User: The target is DNA polymerase III subunit chi, from unclassified Gammaproteobacteria.

Target sequence: MILYSQINILDNLAIFYILNSTDDINRSICKIIKKYHEIGHRILVSSSNTKALDDINKLLWTFEQLSFIPHSTNKDFDPLTPVLLVETDYKNDSIIKKDYNVFMNLDDKAKTDYHNHEIIVEIVCVEEEQKKLARDKYLYYKKNKLNVVHENL

Starting minibinder: SAEELLLRLIAVSRYALGELGDDPDEDADPDSPEGQALFARAEEILDDPDEASLDEIKEAIEALVDRFVSPESPRGRLLRRQFLAAVR

Co-folded model of the target and the binder:
Amino acid sequence: MILYSQINILDNLAIFYILNSTDDINRSICKIIKKYHEIGHRILVSSSNTKALDDINKLLWTFEQLSFIPHSTNKDFDPLTPVLLVETDYKNDSIIKKDYNVFMNLDDKAKTDYHNHEIIVEIVCVEEEQKKLARDKYLYYKKNKLNVVHENL
Amino acid sequence: SAEELLLRLIAVSRYALGELGDDPDEDADPDSPEGQALFARAEEILDDPDEASLDEIKEAIEALVDRFVSPESPRGRLLRRQFLAAVR
């Protein structure tokens, strides 16, 4: 007897954005943030590199020529803000993470608590070491049966 | 910090200019003499930021927010908080 448990066709999605060698990584991150923001998603951007977060924060203030993407950090968090920039080990992040359906992972390791987010966004740079880290993340998500796709910017 | 205020001045100025294409309130007309004066002041500060005091930058931000960012909607209230955070 086949009591088929329906496979949840809304499985978590992992999207790998592949950058060209001429792409500025911070501007590419802002373009991706804009893409998801424009369609109504809430984006959590996570990095263990505080300099990278600061650079992205500053760029988001002036990234748009005729509009503005509201954003905050863990230092000035506002729950209405659609874009949140946090350090990877930010306290109380389990509750905050559930409010953000897109998780942009700027760290070297895969997002192991991916269940909290509808979409995991990974960035693939051209450097060979970065490509090796991206392959490790890809394999992790495939092993855990996420829907895994890649897209060129 | 002065850097934070200057970034906010740029952001609110650009946001306000973008409202030109979004059917702005008549009171918030960016083409009015009052609107143009605010944009000219912002440009003056941004052309030579070392000549402006922190208070002058704060006043420019507040004036743009008061004229172009309505407190009447949740989005407007969020934007006001974001633009004014370093002012207070």

Reply: The structures and binding effects described here may be plausible, but all are computed and none is measured.

User: What does S13I+D66G do to the binder in the first trial?

Reply: The predicted effect is negative. Neither position holds a steady contact with the target, before or after. Elsewhere, binder E19 gains contacts with the target's L66, S67 and F68, while binder A11 loses touch with F68. That loss may matter, but the contacts do not settle the cause. The starting design remains the parent sequence.

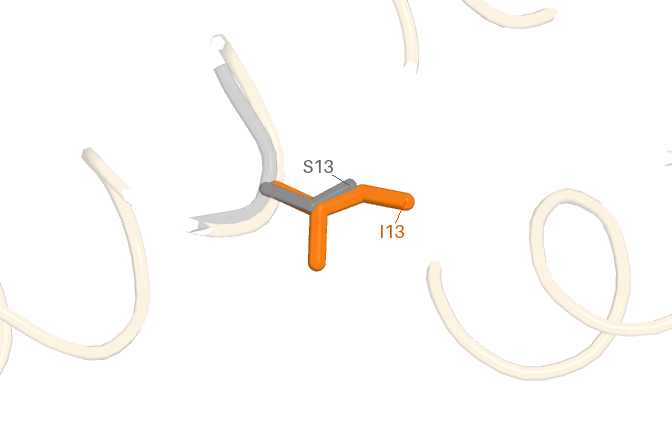
S13I, with no target residue near enough to draw; close-ups show old side chains in gray, new ones in orange and target residues in blue. In every panel, a dashed line is a polar contact in that particular model; the text counts only contacts that most of the models share.

User: What about R14P+L78R?

Reply: This has a strongly negative predicted effect, and no reliable bound arrangement emerges. In the parent sequence, binder R14 hydrogen-bonds to the backbone of target T62 and E64 and rests against Q65, while binder L78 nestles among target P70, L80 and T81. Proline cannot supply those bonds and tends to break helices, and arginine brings charge to a largely nonpolar patch. Either could be responsible.

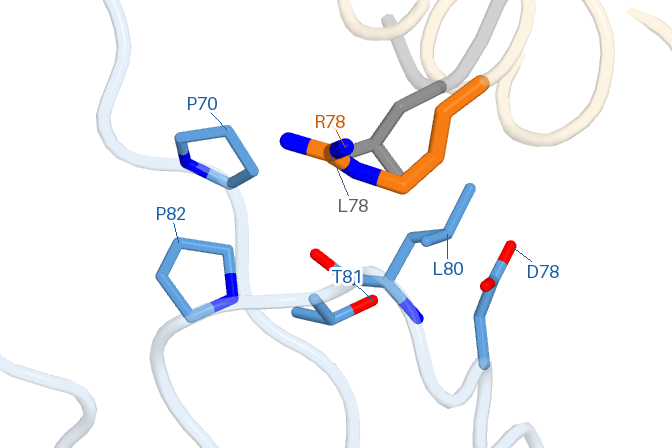
L78R, laid onto the parent sequence's pose, with target P70, D78, L80, T81 and P82.

User: And L17P+R81N?

Reply: The predicted effect is strongly negative, with no dependable placement of the binder. Its L17 only grazes target L66, but a proline there could distort helix 1. Binder R81 forms a salt bridge with target D78, which the shorter, neutral asparagine cannot reproduce.

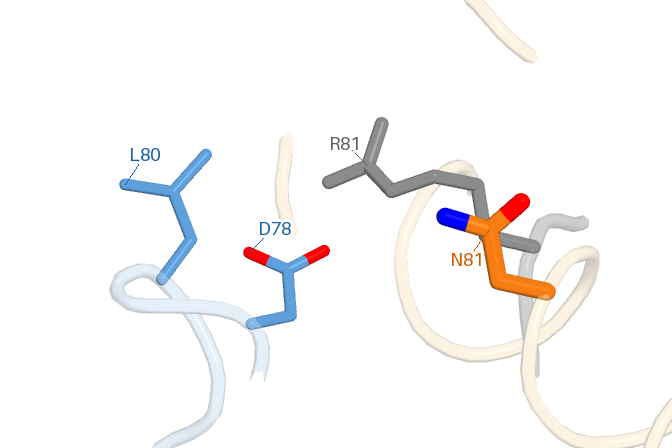
R81N with target D78 and L80.

User: How does P24G+A85R fare?

Reply: Its predicted effect is positive. Binder position 24, in a loop, has no steady target contact as either residue. In helix 4, A85 has none either, but R85 lies against target D76 and forms a salt bridge with it. A long, positive side chain reaching an acidic loop residue is the likely explanation, though the changes are not tested separately. Both enter the parent sequence.

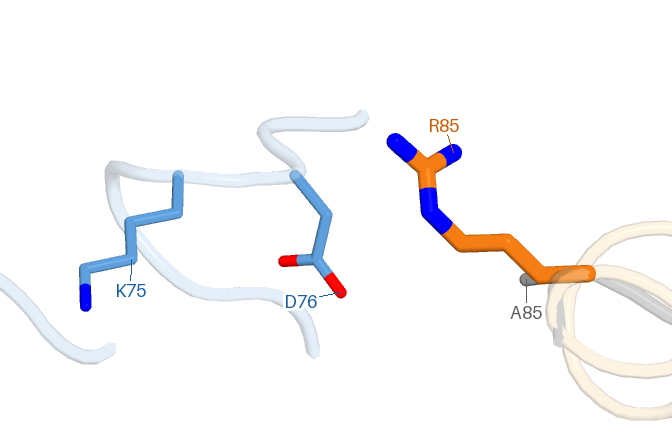
A85R with target K75 and D76.

User: What happens with Q82N+R85Q?

Reply: A large negative effect is predicted, and the binder finds no convincing position. Its Q82 normally sits against target F68 and P70 and hydrogen-bonds to the backbone of H71, on a strand. Asparagine keeps the amide but is one carbon shorter, so it may fall short. Glutamine at 85 also gives up the charge that pairs with target D76.

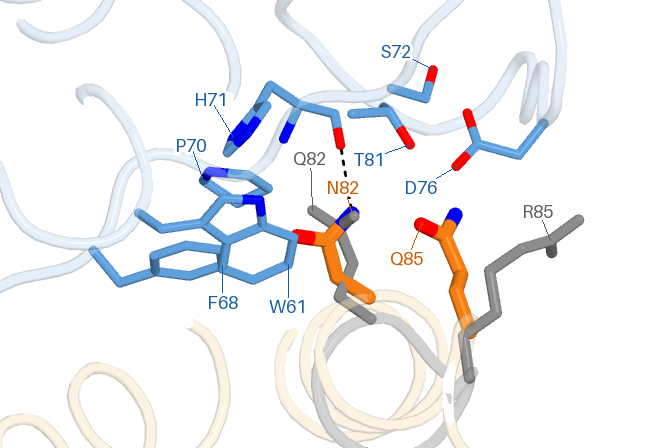
Q82N+R85Q with target W61, F68, P70, H71, S72, D76 and T81.

User: Where does L17M+L79V come out?

Reply: Far behind the parent sequence, with a negative predicted effect. Binder M17 loses leucine's faint contact with target L66. Binder V79 still meets target F68, and R85 gains a hydrogen bond to the target's H71 backbone, but A11 parts from F68. The smaller valine may fit less well around that aromatic ring.

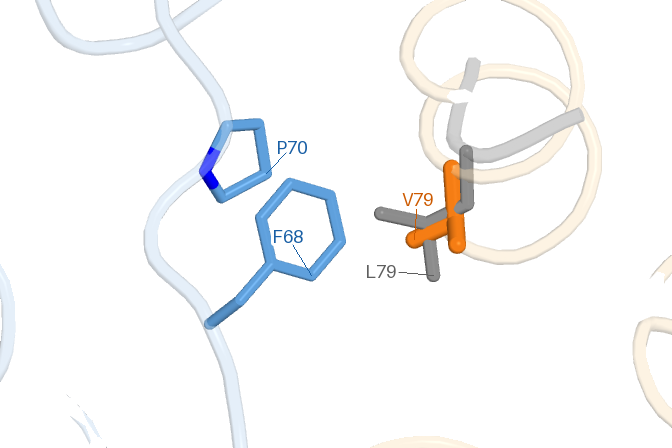
L79V with target F68 and P70.

User: What does R77A+L78I do?

Reply: The effect is predicted to be strongly negative. Binder position 77 has no steady target contact either way. Isoleucine at 78 keeps target P70 and L80 but loses T81, while binder Q82 picks up contacts with T81 and H71. Isoleucine branches closer to the backbone than leucine, so shape may matter here as well as nonpolar character.

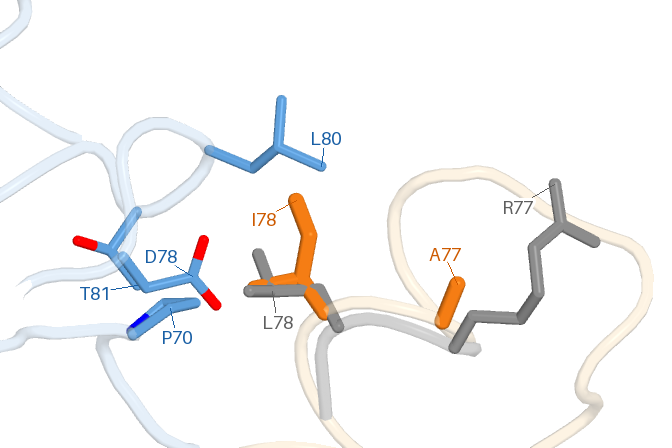
R77A+L78I with target P70, D78, L80 and T81.

User: And R8E+R14P?

Reply: The predicted effect is sharply negative, leaving no trustworthy model of the complex. Binder R8 lies against target W61, and arginine generally suits an aromatic ring better than glutamate does. Proline at 14 again removes the side chain that bonds to the target backbone, and may bend helix 1.

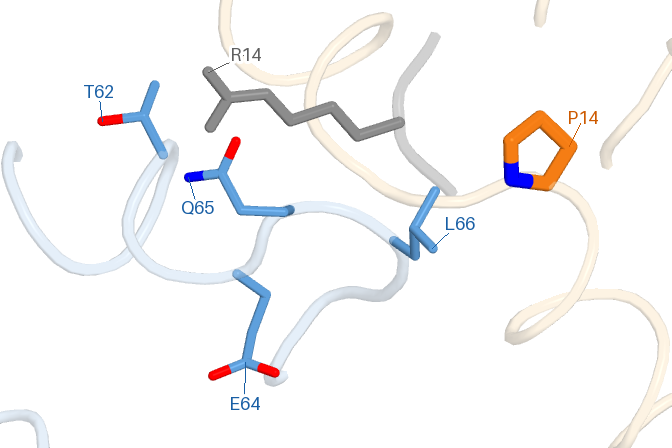
R14P, laid onto the parent sequence's pose, with target T62, E64, Q65 and L66.

User: How about G18W+L78I?

Reply: This carries a large negative predicted effect, with no reliable binding geometry. Binder G18 just brushes target L66, and tryptophan may be too bulky there. L78I also alters the side chain that meets target P70, L80 and T81, so the blame cannot be divided.

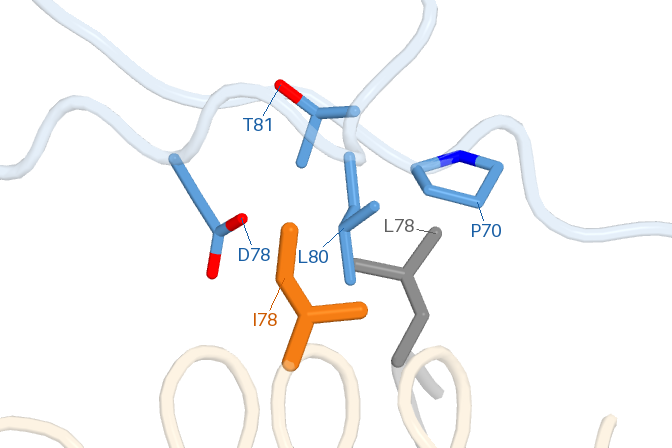
L78I with target P70, D78, L80 and T81.

User: What is the result of I10L+L78I?

Reply: A strongly negative predicted effect. Binder L10 touches target T62 just as isoleucine does, while I78 again loses target T81. Binder R75 gains a hydrogen bond to the target's F68 backbone, and Q82 leans on target H71, yet these do not compensate. The recurring loss of T81 suggests that leucine fits position 78 better.

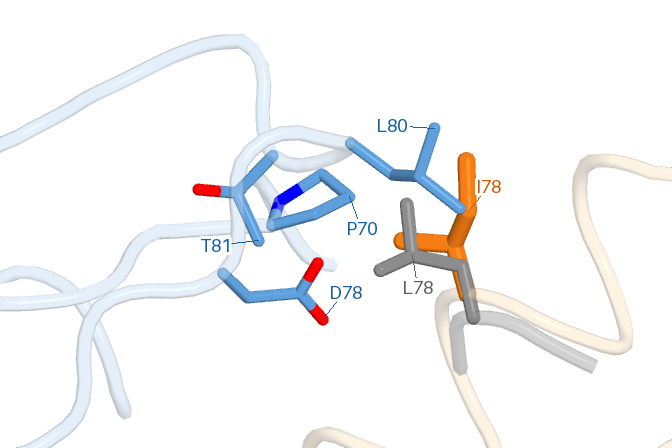
L78I beside target P70, D78, L80 and T81.

User: What about I10V+Y15F?

Reply: The predicted effect is negative by a wide margin. Binder V10 still touches target T62, but F15 loses tyrosine's contact with target F68, and A11 loses F68 too. New contacts form from binder E4 and Q82 to target W61, and from L7 to T62. Trimming two side chains may shift helix 1 and leave F68 less well covered.

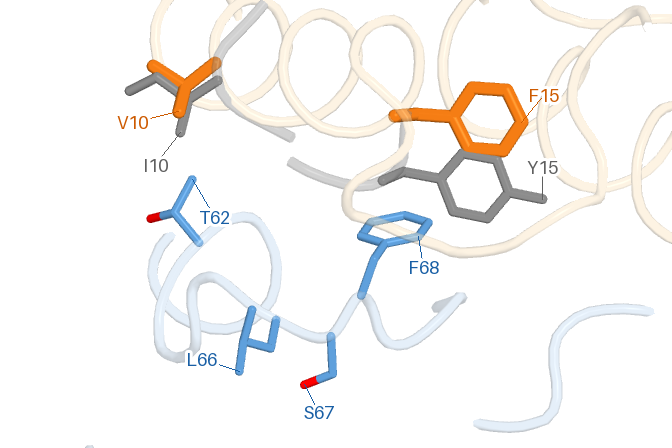
I10V+Y15F with target T62, L66, S67 and F68.

User: And R8N+R14E?

Reply: Here the predicted effect is strongly negative, and the binder cannot be placed with confidence. Asparagine at 8 offers less surface to target W61. Glutamate at 14 suits a helix but cannot donate hydrogen bonds to the backbone oxygens of target T62 and E64, which hints that the arginine's own chemistry matters.

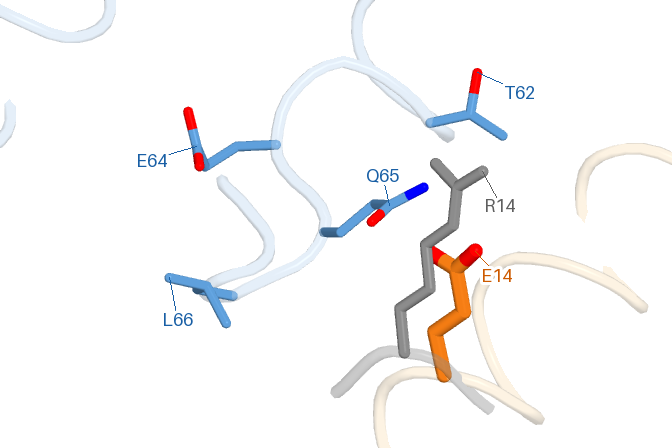
R14E with target T62, E64, Q65 and L66.

User: How does I10W+L78I turn out?

Reply: Its predicted effect is heavily negative, with no credible bound arrangement. Tryptophan may crowd the spot where binder I10 meets target T62. L78I is present too, and all four trials containing it fall far behind. That counts against it, although it never appears alone.

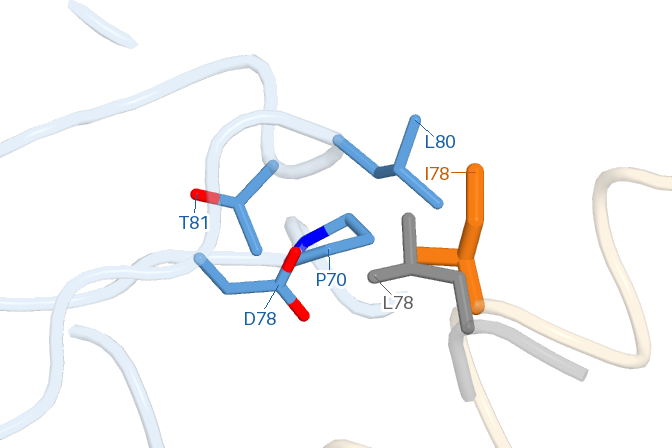
L78I and target P70, D78, L80 and T81.

User: What comes of E3D+R14T?

Reply: A large negative predicted effect, again without a dependable placement. Binder E3 forms a salt bridge with target K58, and aspartate keeps the charge with less reach. Threonine at 14 is probably too short to replace arginine's bonds to the target's T62 and E64 backbone.

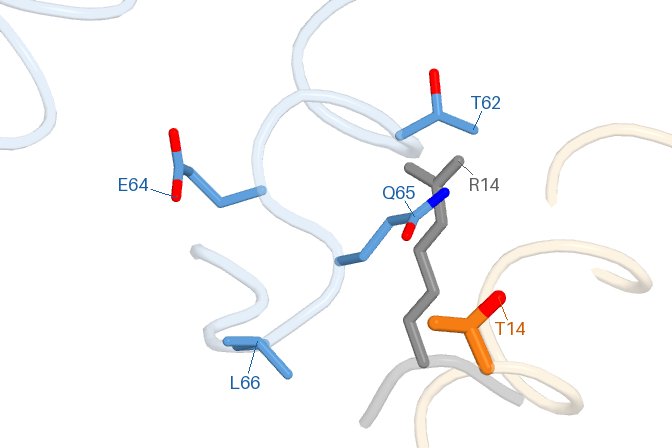
R14T with target T62, E64, Q65 and L66.

User: What does A2S+G35A do?

Reply: The predicted effect is positive, and both changes join the parent sequence. Neither binder position has a steady target contact before or after, so the interface does not explain it. Alanine favors helices more than glycine does and might steady helix 2, but that is an inference.

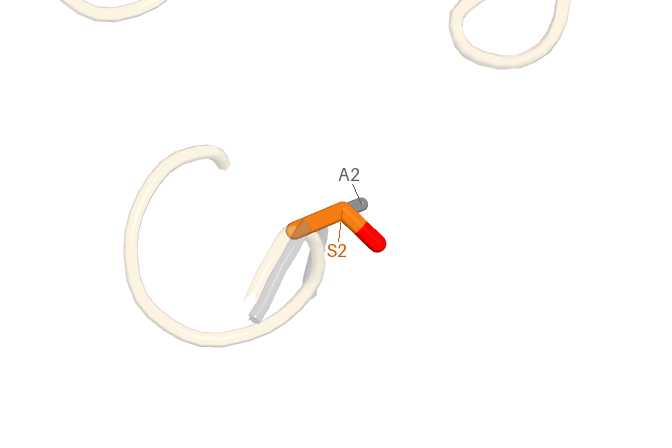
A2S, with no target residue near enough to draw.

User: And I10V+S13A?

Reply: This trial has a strongly negative predicted effect. Binder V10 keeps the contact with target T62, and position 13 stays free of steady target contacts, so the contacts offer no explanation. Valine, leucine and tryptophan at 10 all appear in poor variants, which suggests a close fit for isoleucine without proving it.

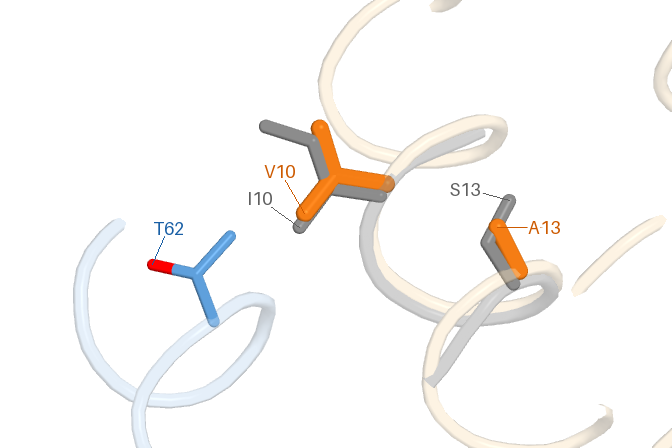
I10V+S13A with target T62.

User: How does E4D+V12L fare?

Reply: The predicted effect is negative, and large. Neither binder position holds a steady target contact as either residue, so the cause is unclear. Both sit in helix 1, whose stability or packing within the binder might be disturbed.

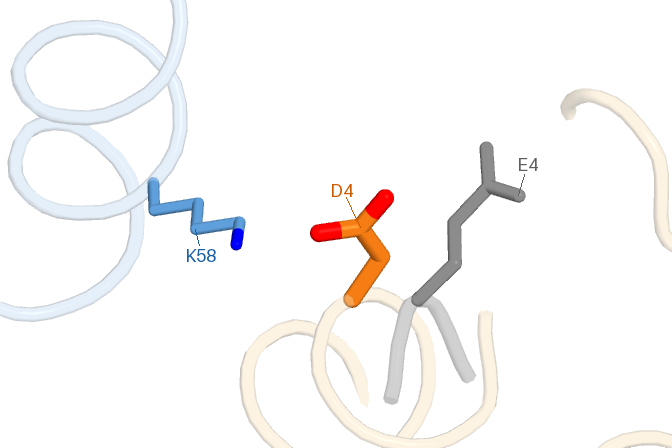
E4D with target K58.

User: What about L17R+L20G?

Reply: A positive effect is predicted, and this becomes the parent sequence. Binder R17 only skims target L66, as leucine does, and position 20 has no steady target contact either way. Their neighbors move, though. Binder Y15 now rests on target S67, and E19 forms a backbone-to-backbone hydrogen bond with L66 and another hydrogen bond with S67. Binder R14 gives up its bond to target E64.

Glycine may let the end of helix 1 settle against this target loop. However, similar E19 contacts accompany the negative first trial, so they do not guarantee a gain.

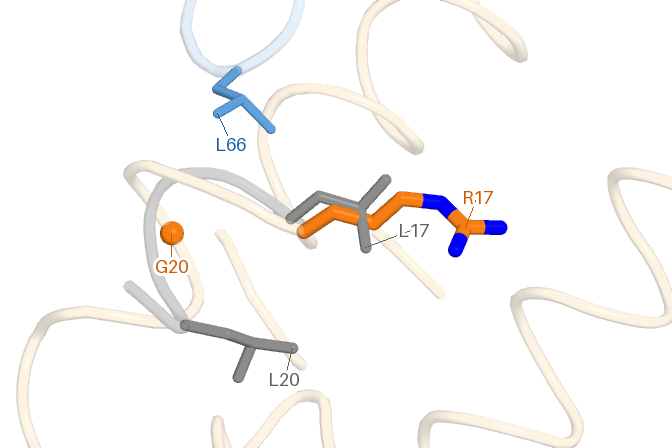
L17R+L20G with target L66.

User: Which design is best overall?

Reply: The one carrying A2S+L17R+L20G+P24G+G35A+A85R. Its predicted effect relative to the start is strongly positive, and its interface is modelled with confidence.

Final sequence: SSEELLLRLIAVSRYARGEGGDDGDEDADPDSPEAQALFARAEEILDDPDEASLDEIKEAIEALVDRFVSPESPRGRLLRRQFLRAVR

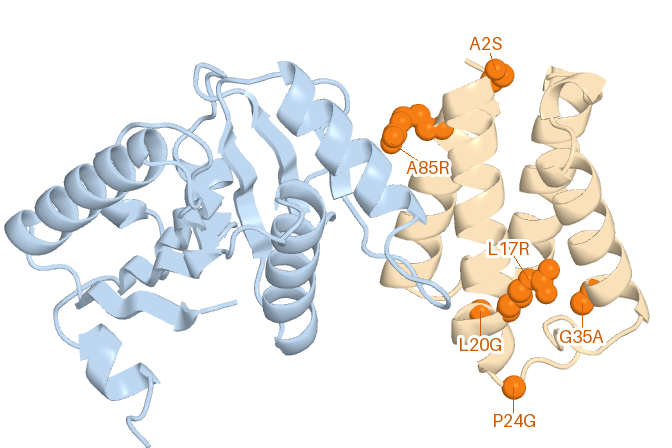
The whole final complex, with the target in pale blue, the binder in pale orange and side chains that differ from the start as orange spheres.

User: What does this target want from a binder?

Reply: The predictions favor two helices covering the target's W61, F68 and P70, with polar contacts around them. Every trial pairs two changes, so preferences at single positions are inferences.

In binder helix 1, the favored residues are nonpolar L7 and small A11 against target W61, long R8 beside the same ring, and I10 on target T62. E3 supplies a negative charge for target K58, and R14 a long hydrogen-bond donor for the T62 backbone. Y15 and E19 engage the target loop at L66 and S67.

In binder helix 4, the predictions favor leucine at 78 for target P70, L80 and T81, with nonpolar L79 and aromatic F83 against target F68. Q82 needs the reach to bond to the target's H71 backbone, and R75 bonds to the F68 backbone. Positive R81 and R85 pair with target D78 and D76, respectively.

The predictions disfavor proline within helix 1, tryptophan at binder positions 10 or 18, replacing R14, and shortening the side chains that make salt bridges or hydrogen bonds. Even mild swaps such as L78I, I10V and L79V appear only in much poorer variants. The favorable trials all leave the established contact residues intact and change positions at the edge of the interface or away from it, though such changes can also be costly.